# Tuning a minibinder against a bacterial HEPN domain protein

The target is a bacterial HEPN domain-containing protein, possibly just one domain of it. Its binding site is mostly helical, with adjoining loops, and mixes hydrophobic, polar and charged residues.

Target sequence: MMMDHSTEAAGASCPECGAPAVDGMTCSEQFGVVLAWEAHDPELAAEHFLTVACYNLQHPAQFTDEALGWLRAAVIDHLDSGRPVADIRRQAASGFQGKKRVLRKEADRQPVLRHWRMTIADVCLPDRPEGAAERVRAWAAAIRSEL

Starting design, a 94-residue minibinder: MYIVKHDGYQLKVIDVKNEEELKKIDVKKILEEVVKGGVNVLIIHNFDSEEELEKLYEKLKEVIKEYKEKDYDGYPKLERVKNGIVIQSPLFFG

Folding the sequences together gives this model.
């Protein structure tokens, strides 16, 4: 099942985003670390939308095609046109009210490795929270260039 | 110990001064804020002991399992980090 995989996964790259382990942490744990850094870094906290969006765009198997399409468009609008995050969130809340699903059923999730120029591992540098906001912005730009 | 709440616009920090305040933390209310209440990320950080972190983490896991079993449209993601717990909204827009 997955018992020995948790140890091997901590030492191996993510089978979906390709991020290598950092300090024995999986890409999901690295994402959690960057989110925790926001508590003491206002510049990083200001990039919260991009941090979450970049991570989710690199882990598409869990999302419906419609949700991914919305996320891709939202990131493009934000980066290219400066669309405020508040407007993006209101549109998402309106658009996914009712029966539109964000997550795929687990049985339908088929992770496929994609090679990205930057991943969460390029943001979650070991014991280096300084400059993380700039690294998130670079991460978003790299993703944008590959959309 | 403190709780950080991100609503996508701003960060709010709430101090938790002692274990009695920690015991007043309503896990279900916290998770409802993340699921329905507009909190994108909730972080509980700077635990006094690893044992208290583990107890809260396991309690959160059990409650999140209830959301998943109810076929809820998305359920919170729970991550354990050094000296803390991160709870993320199922919404993909941060």
């Amino acid at each position: 099942m997955m018992m020995d995989h948790s140890t091997e996964a901590a030492g191996a790259s993510c089978p979906e985003c390709g991020a290598p382990a950092v300090d024995g942490m999986t890409c999901s744990e690295q994402f959690g670390v960057v989110l925790a850094w926001e508590a003491h870094d206002p510049e990083l906290a200001a990039e919260h939308f991009l941090t979450v969006a970049c991570y989710n765009l690199q882990h598409p198997a869990q999302f419906t095609d419609e949700a991914l399409g919305w996320l891709r468009a939202a990131v493009i609008d934000h980066l290219d046109s400066g669309r405020p995050v508040a407007d993006i969130r209101r549109q998402a809340a309106s658009g996914f009210q009712g029966k539109k699903r964000v997550l795929r059923k687990e049985a339908d999730r088929q992770p496929v490795l994609r090679h990205w120029r930057m991943t969460i591992a390029d943001v979650c540098l070991p014991d280096r929270p300084e400059g993380a906001a700039e690294r998130v912005r670079a991460w978003a730009a790299a993703i944008r260039s590959e959309l | 110990m403190y709780i950080v709440k991100h609503d996508g616009y701003q960060l709010k920090v709430i101090d938790v001064k002692n274990e009695e305040e920690l015991k007043k933390i309503d896990v279900k209310k916290i998770l409802e804020e993340v699921v329905k209440g507009g909190v994108n990320v909730l972080i509980i950080h700077n635990f006094d002991s690893e044992e208290e972190l583990e107890k809260l983490y396991e309690k959160l896991k059990e409650v999140i399992k209830e959301y998943k079993e109810k076929d809820y449209d998305g359920y919170p993601k729970l991550e354990r980090v050094k000296n803390g717990i991160v709870i993320q909204s199922p919404l993909f827009f941060g």

All structures and binding effects here are predicted by computation, and none is measured in a laboratory.

## 1. D71N and Q88K

Do D71N and Q88K tend to improve or spoil predicted binding?

They seem to do neither. Binder loop residue D71 only grazes target R101, and N71 has no stable contact. On strand 5, binder Q88 lies against target F31 and L35, while K88 keeps only F31, apparently at little cost. The starting design remains the best design so far.

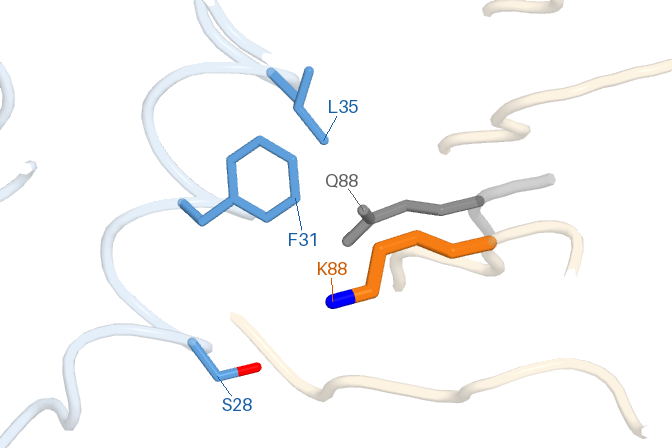
Q88K beside target S28, F31 and L35, with the old side chain gray, the new one orange and target residues blue. Only one of the repeated predictions is pictured each time, with dashes for its possible hydrogen bonds; only those that persist from model to model count as bonds in the text.

## 2. H6Y and E79Q

Which is predicted to bind more tightly, the candidate with H6Y and E79Q or the best design so far?

The best design so far is, so both edits are dropped. On binder strand 1, either H6 or Y6 rests against target H48. On strand 4, binder E79 hydrogen-bonds to target S28, whereas Q79 leans on target F31 instead. Losing that bond may be the cost, though neither edit is tested alone.

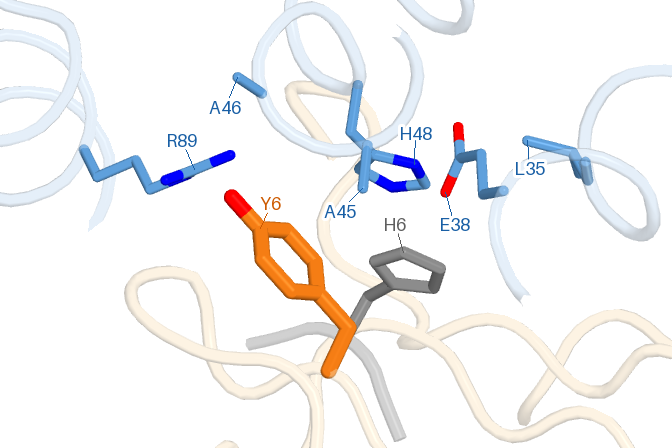
H6Y among target L35, E38, A45, H48 and R89.

## 3. K77E and F93M

Would K77E and F93M strengthen the binder's modelled grip?

No, the predicted grip weakens, and neither edit is kept. Binder K77, on strand 4, hydrogen-bonds to target Q62, and F93, in the binder's C-terminal loop, nestles among target F49, W70, L71, A74, A92 and F96. Methionine may fill this aromatic-rich pocket less well, but the candidate cannot be placed reliably, so the cause is uncertain.

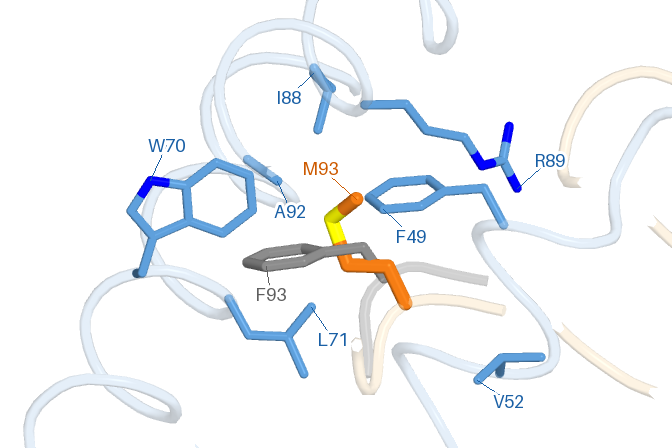
F93M among target F49, W70, L71, I88 and A92.

## 4. Y75W and Q88F

Do Y75W and Q88F bring a predicted gain in affinity?

No, computed affinity is about unchanged, and the pair is set aside. Binder loop residue Y75 rests on target L103, while W75 merely brushes target E106. Binder F88 meets target F31 and L35 just as Q88 does, so the more hydrophobic side chain finds no new partner.

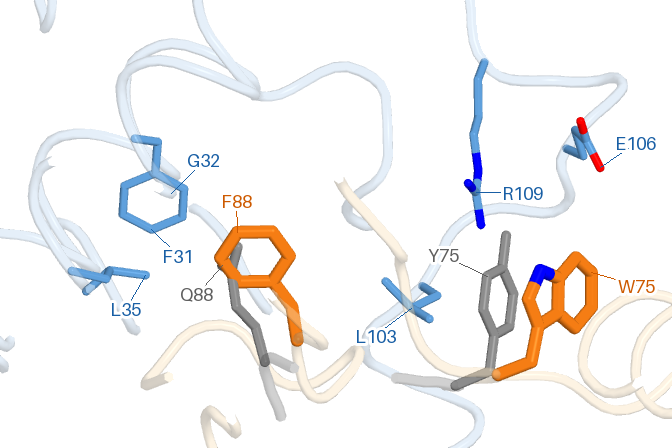
Q88F and Y75W with target F31, L35, L103 and E106.

## 5. L11Q

Is L11Q expected to make this a weaker binder?

Not weaker, just about equivalent in the prediction, so leucine stays. On strand 2, binder L11 touches target E38 and A39, whereas Q11 hydrogen-bonds to the backbone of E38. The polar bond seems to offset the lost packing.

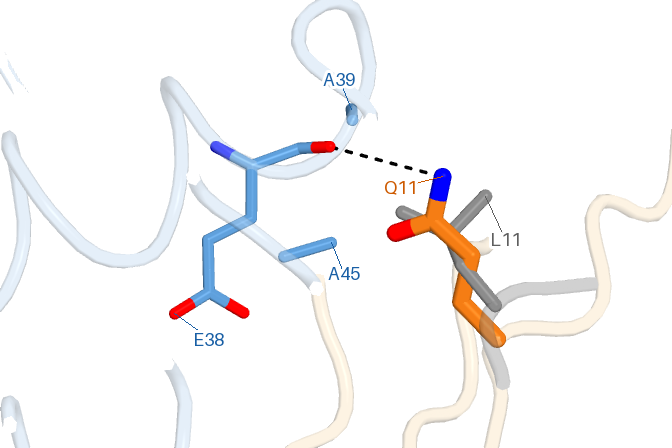
L11Q beside target E38, A39 and A45.

## 6. Y72D and D73N

Do Y72D and D73N reduce predicted binding?

No, they increase it, and both are carried forward. Binder loop residue Y72 has no lasting contact, but D72 forms salt bridges with target R101 and K105. Binder D73 lies against R101 and hydrogen-bonds to the backbone of target V102; N73 keeps both contacts and adds bonds to the backbone of target K100 and L103.

Moving the negative charge along by one residue plausibly suits this basic target loop, while asparagine can both donate and accept hydrogen bonds. The credit belongs to the pair.

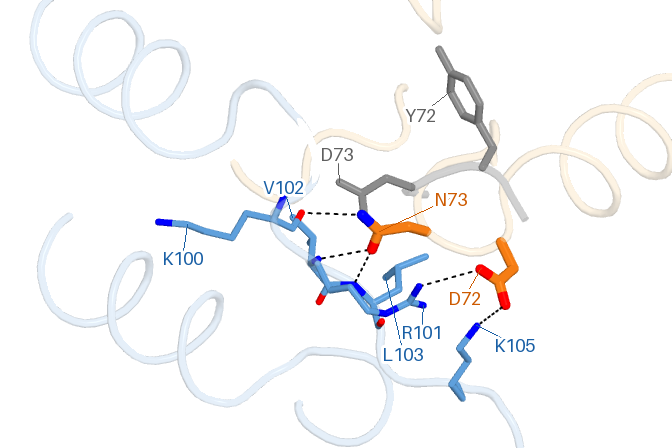
Y72D and D73N with target K100, R101, V102, L103 and K105.

## 7. L31V

Does L31V tend to help or harm computed binding?

It tends to harm it, so the edit is discarded. Neither residue, in binder helix 2, touches the target steadily. Yet binder D72 loses its salt bridge to target K105, and binder K77 its hydrogen bond to target Q62. Valine is smaller and less suited to helices, so it may act indirectly through the binder's fold.

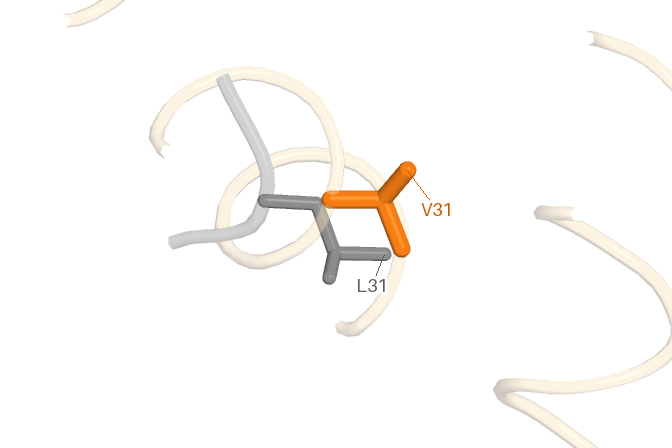
L31V, with no target residue close enough to be drawn.

## 8. L91D and F92P

Between the candidate with L91D and F92P and the best design so far, which has the tighter modelled binding?

The candidate does, and both edits are adopted. In the binder's C-terminal loop, L91 lacks a stable contact and D91 only skims target N56, R89 and F96. Binder P92 retains F92's backbone hydrogen bond to N56 and its packing against target F63, F96 and V102, but gives up A67, W70 and L71.

Meanwhile, binder P90 gains target L103, and binder F93 gains target F49 and A74. Proline may stiffen the loop in a shape that seats its neighbors better, though this candidate does not separate the edits.

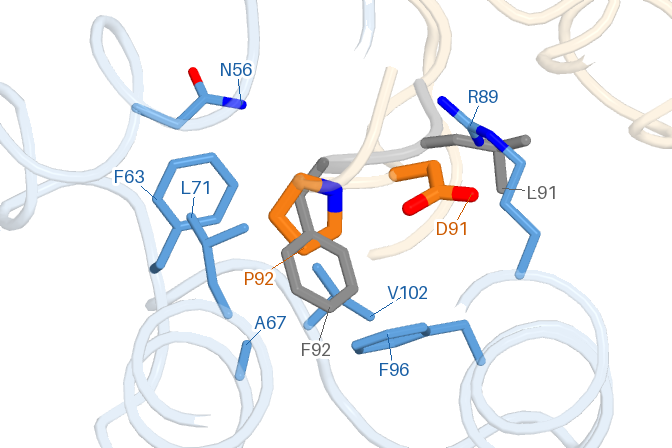
L91D and F92P among target N56, F63, R89, F96 and V102.

## 9. K68L and V81A

Would K68L and V81A tighten the predicted hold on the target?

No, the predicted hold is far weaker, and both are rejected. Binder K68, in helix 3, forms a salt bridge with target E106 that leucine cannot make. On strand 4, binder V81 sits against target E29 and G32, while the smaller A81 meets V33. The binder shifts, losing contacts with target H48, A86 and R89. Either edit could be removing an anchor.

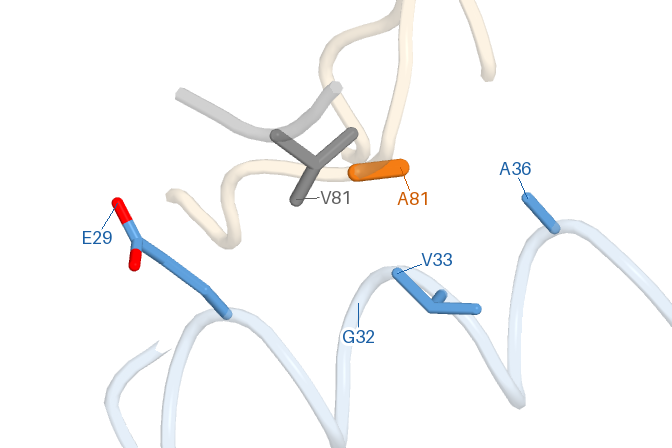
V81A beside target E29, G32, V33 and A36.

## 10. D91N and G94I

Are D91N and G94I expected to raise affinity?

No, predicted affinity falls sharply, so neither is kept. Binder residue 91 makes only glancing contact in either form. The binder's terminal G94 hydrogen-bonds through its backbone to target H48 and R89, whereas I94 just grazes target H48 and V52. Binder F93 also loses target F49 and A74. A bulky terminus may unseat the loop, although D91N could contribute.

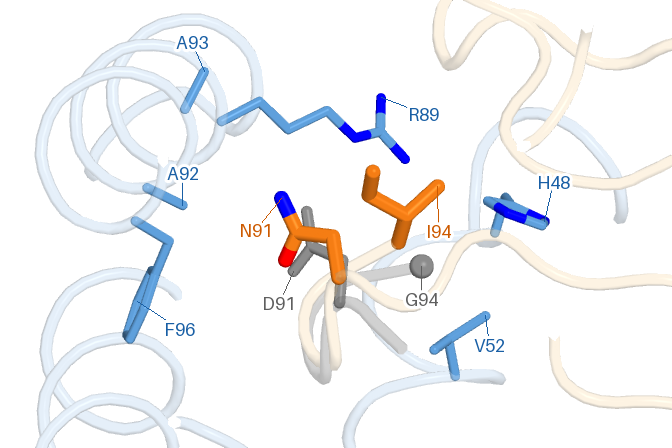
G94I and D91N with target H48, V52, R89, A92 and F96.

## 11. F93W

Does F93W make the design a weaker binder in the model?

Yes, it is predicted to be weaker, and phenylalanine stays. Binder F93 contacts target F49, W70, L71, A74, I88, A92 and F96, with a backbone hydrogen bond to target R89. W93 retains only W70, A92 and F96, and binder G94 loses its bond to target H48. The larger ring system probably fits the pocket poorly.

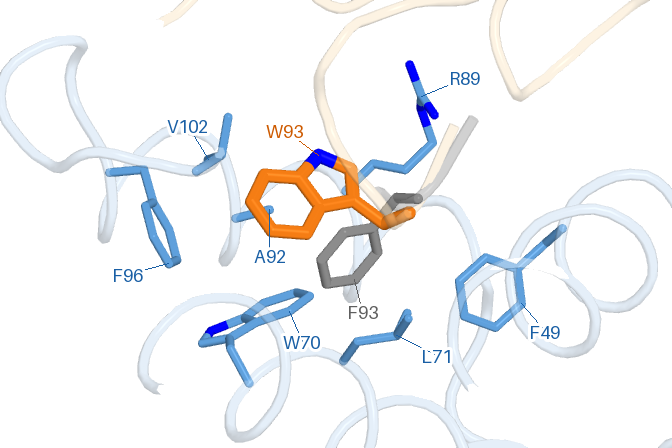
F93W among target F49, W70, L71, A92 and F96.

## 12. P92F

Does P92F lower computed binding?

Yes, greatly, so proline is retained. Binder F92 keeps P92's contacts and adds target A67 and L71. However, binder P90 loses target L103, binder G94 its bond to target R89, and binder E79 its packing against target S28. This reversal isolates proline's value when D91 is present, and suggests that loop shape matters more here than extra hydrophobic contact.

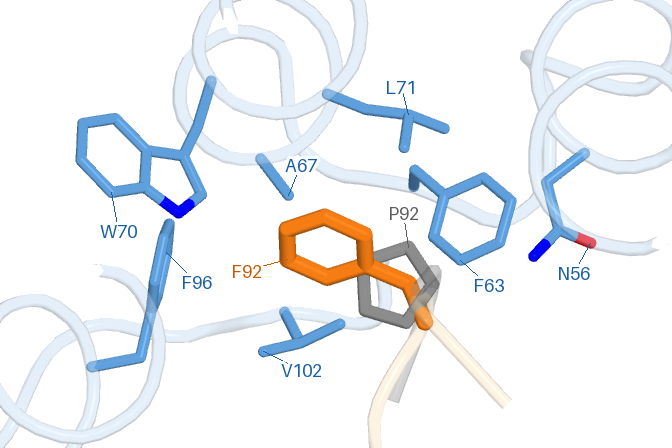
P92F among target N56, F63, A67, L71, F96 and V102.

## 13. L11Q

On the present design, does L11Q tend to improve or spoil predicted binding?

It tends to improve it, and Q11 is carried forward. Binder residue 11 again trades packing against target E38 for a hydrogen bond to its backbone. Binder Y2 gains target A39, while binder P92 loses target F96. The same edit is neutral in candidate 5, so its value seems to depend on the intervening edits; the contacts do not show why.

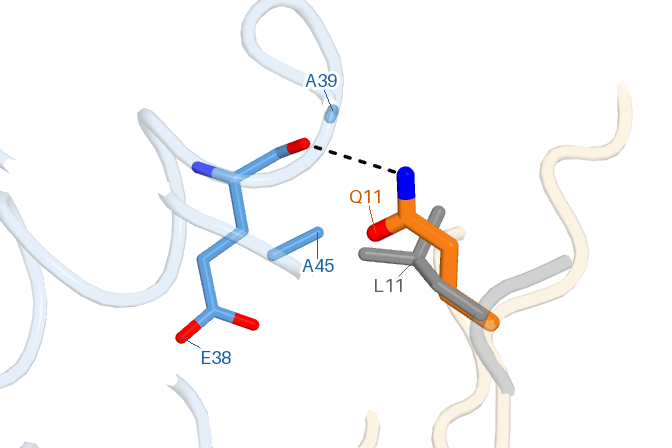
L11Q with target E38, A39 and A45.

## 14. Q11K

Which is expected to bind more tightly, the Q11K candidate or the best design so far?

The best design so far, by a wide predicted margin, so glutamine stays. Binder K11 lies against target E38, A39 and A45, but loses Q11's hydrogen bond to the E38 backbone and forms no salt bridge. Lysine's charge may be sitting at the interface without a good partner.

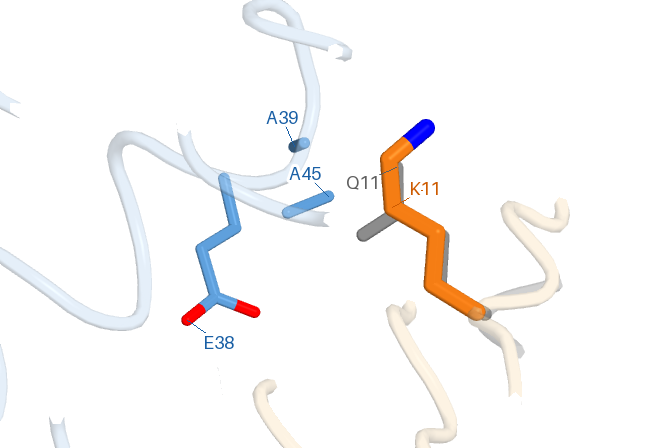
Q11K beside target E38, A39 and A45.

## 15. Y2Q

Would Y2Q strengthen the computed grip?

No, the computed grip weakens, and tyrosine is kept. On strand 1, binder Y2 rests against target A39 and H40, while Q2 scarcely reaches H40. The broad ring probably covers this patch better than a flexible amide can.

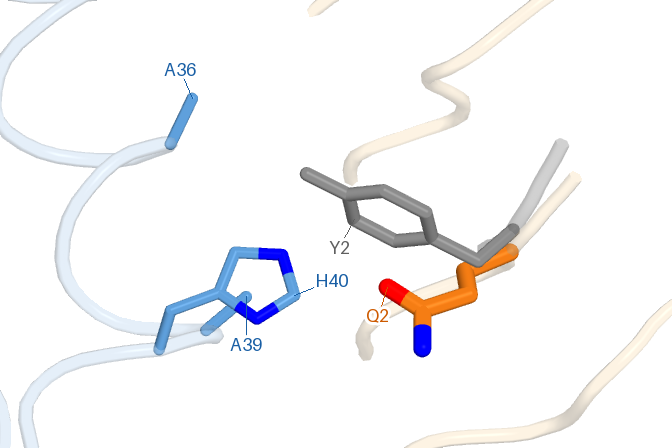
Y2Q beside target A36, A39 and H40.

## 16. G84R

Is G84R predicted to be a gain-of-affinity edit?

Yes, predicted affinity improves, and this candidate becomes the best design so far. On strand 5, binder G84 has no persistent contact, whereas R84 lies against target A36. Nearby, binder V81 and K82 reach target M25, and K82 forms a salt bridge with target D23, although binder Y2 loses target A39. Arginine may help through its long hydrocarbon stem and by repositioning its neighbors.

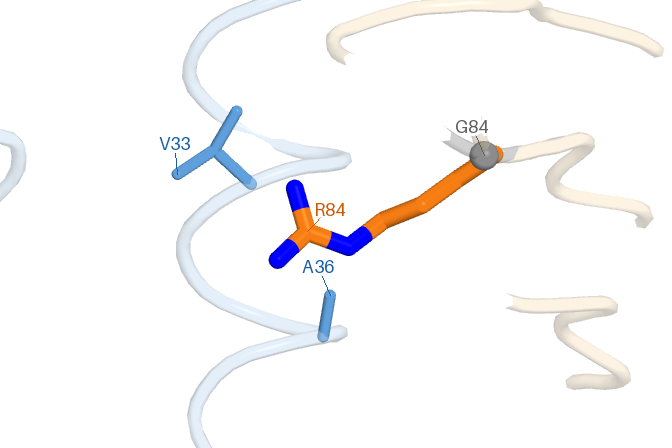
G84R beside target V33 and A36.

## 17. Y2T and K68R

Are Y2T and K68R expected to give a weaker binder?

Yes, a far weaker one in the prediction, so both are dropped. Binder Y2 hydrogen-bonds to target H40, while T2 only brushes target A39. Binder R68 keeps K68's positive charge but not its salt bridge to target E106. The binder shifts, and its Q11 loses the bond to target E38. Both positions may need a particular reach, but their effects cannot be separated.

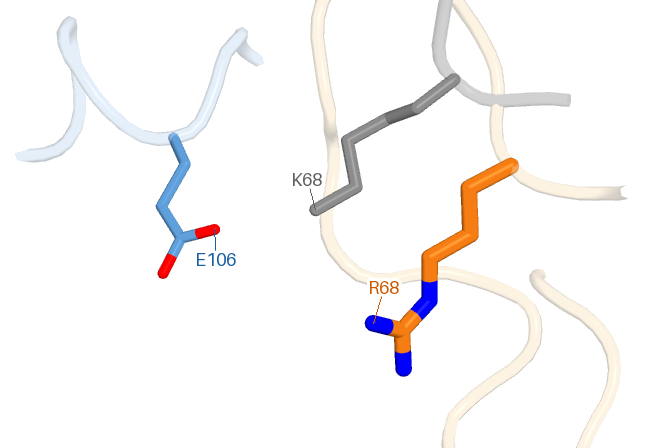
K68R beside target E106.

## 18. R80H

Does R80H reduce modelled binding?

Yes, modelled binding drops steeply, and arginine stays. Binder R80, on strand 4, only grazes target E29, and the H80 candidate has no reliable placement on the target. The contacts do not explain so large a loss.

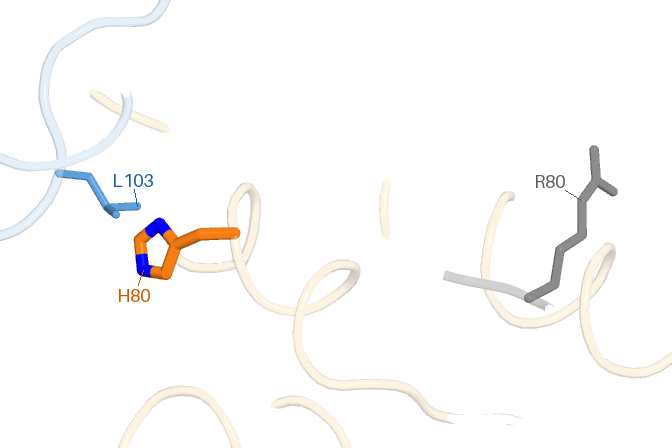
R80H, laid onto the earlier design's pose, with target L103.

## The best design overall

Candidate 16 is the overall best, carrying L11Q, Y72D, D73N, G84R, L91D and F92P. It is predicted to bind far better than the starting design, and its interface is modelled with confidence.

Final sequence: MYIVKHDGYQQKVIDVKNEEELKKIDVKKILEEVVKGGVNVLIIHNFDSEEELEKLYEKLKEVIKEYKEKDDNGYPKLERVKNRIVIQSPDPFG

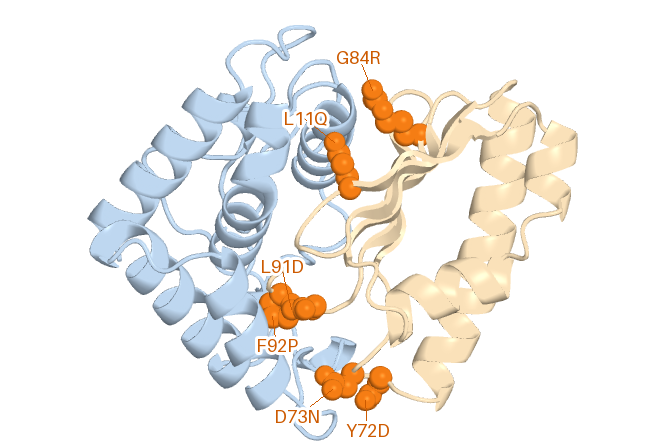
The whole final complex, with the target pale blue, the binder pale orange and side chains that differ from the start as orange spheres.

## What this target wants from a binder

The predictions favor a closely fitted C-terminal loop. Binder F93 fills the hydrophobic pocket around target F49, W70 and L71, P92 appears to set the loop's shape, and G94 offers its backbone to target H48 and R89.

Along the target's basic loop, they favor an acid and an amide together: binder D72 for target R101 and K105, and binder N73 for the neighboring backbone. Binder K68 pairs with target E106. Along the target's helical surface, they favor an aromatic binder Y2 at target H40, a neutral hydrogen-bonding Q11 at target E38 (once the loop edits are present), and a long R84 against target A36.

The predictions disfavor tryptophan at binder position 93, phenylalanine at 92 beside D91, lysine at 11 and glutamine at 2. Replacing binder K68, E79, V81 or G94 also looks risky, though that evidence comes only from paired edits. Even binder L31 and R80, with little or no target contact, lose predicted affinity when changed to valine and histidine, respectively.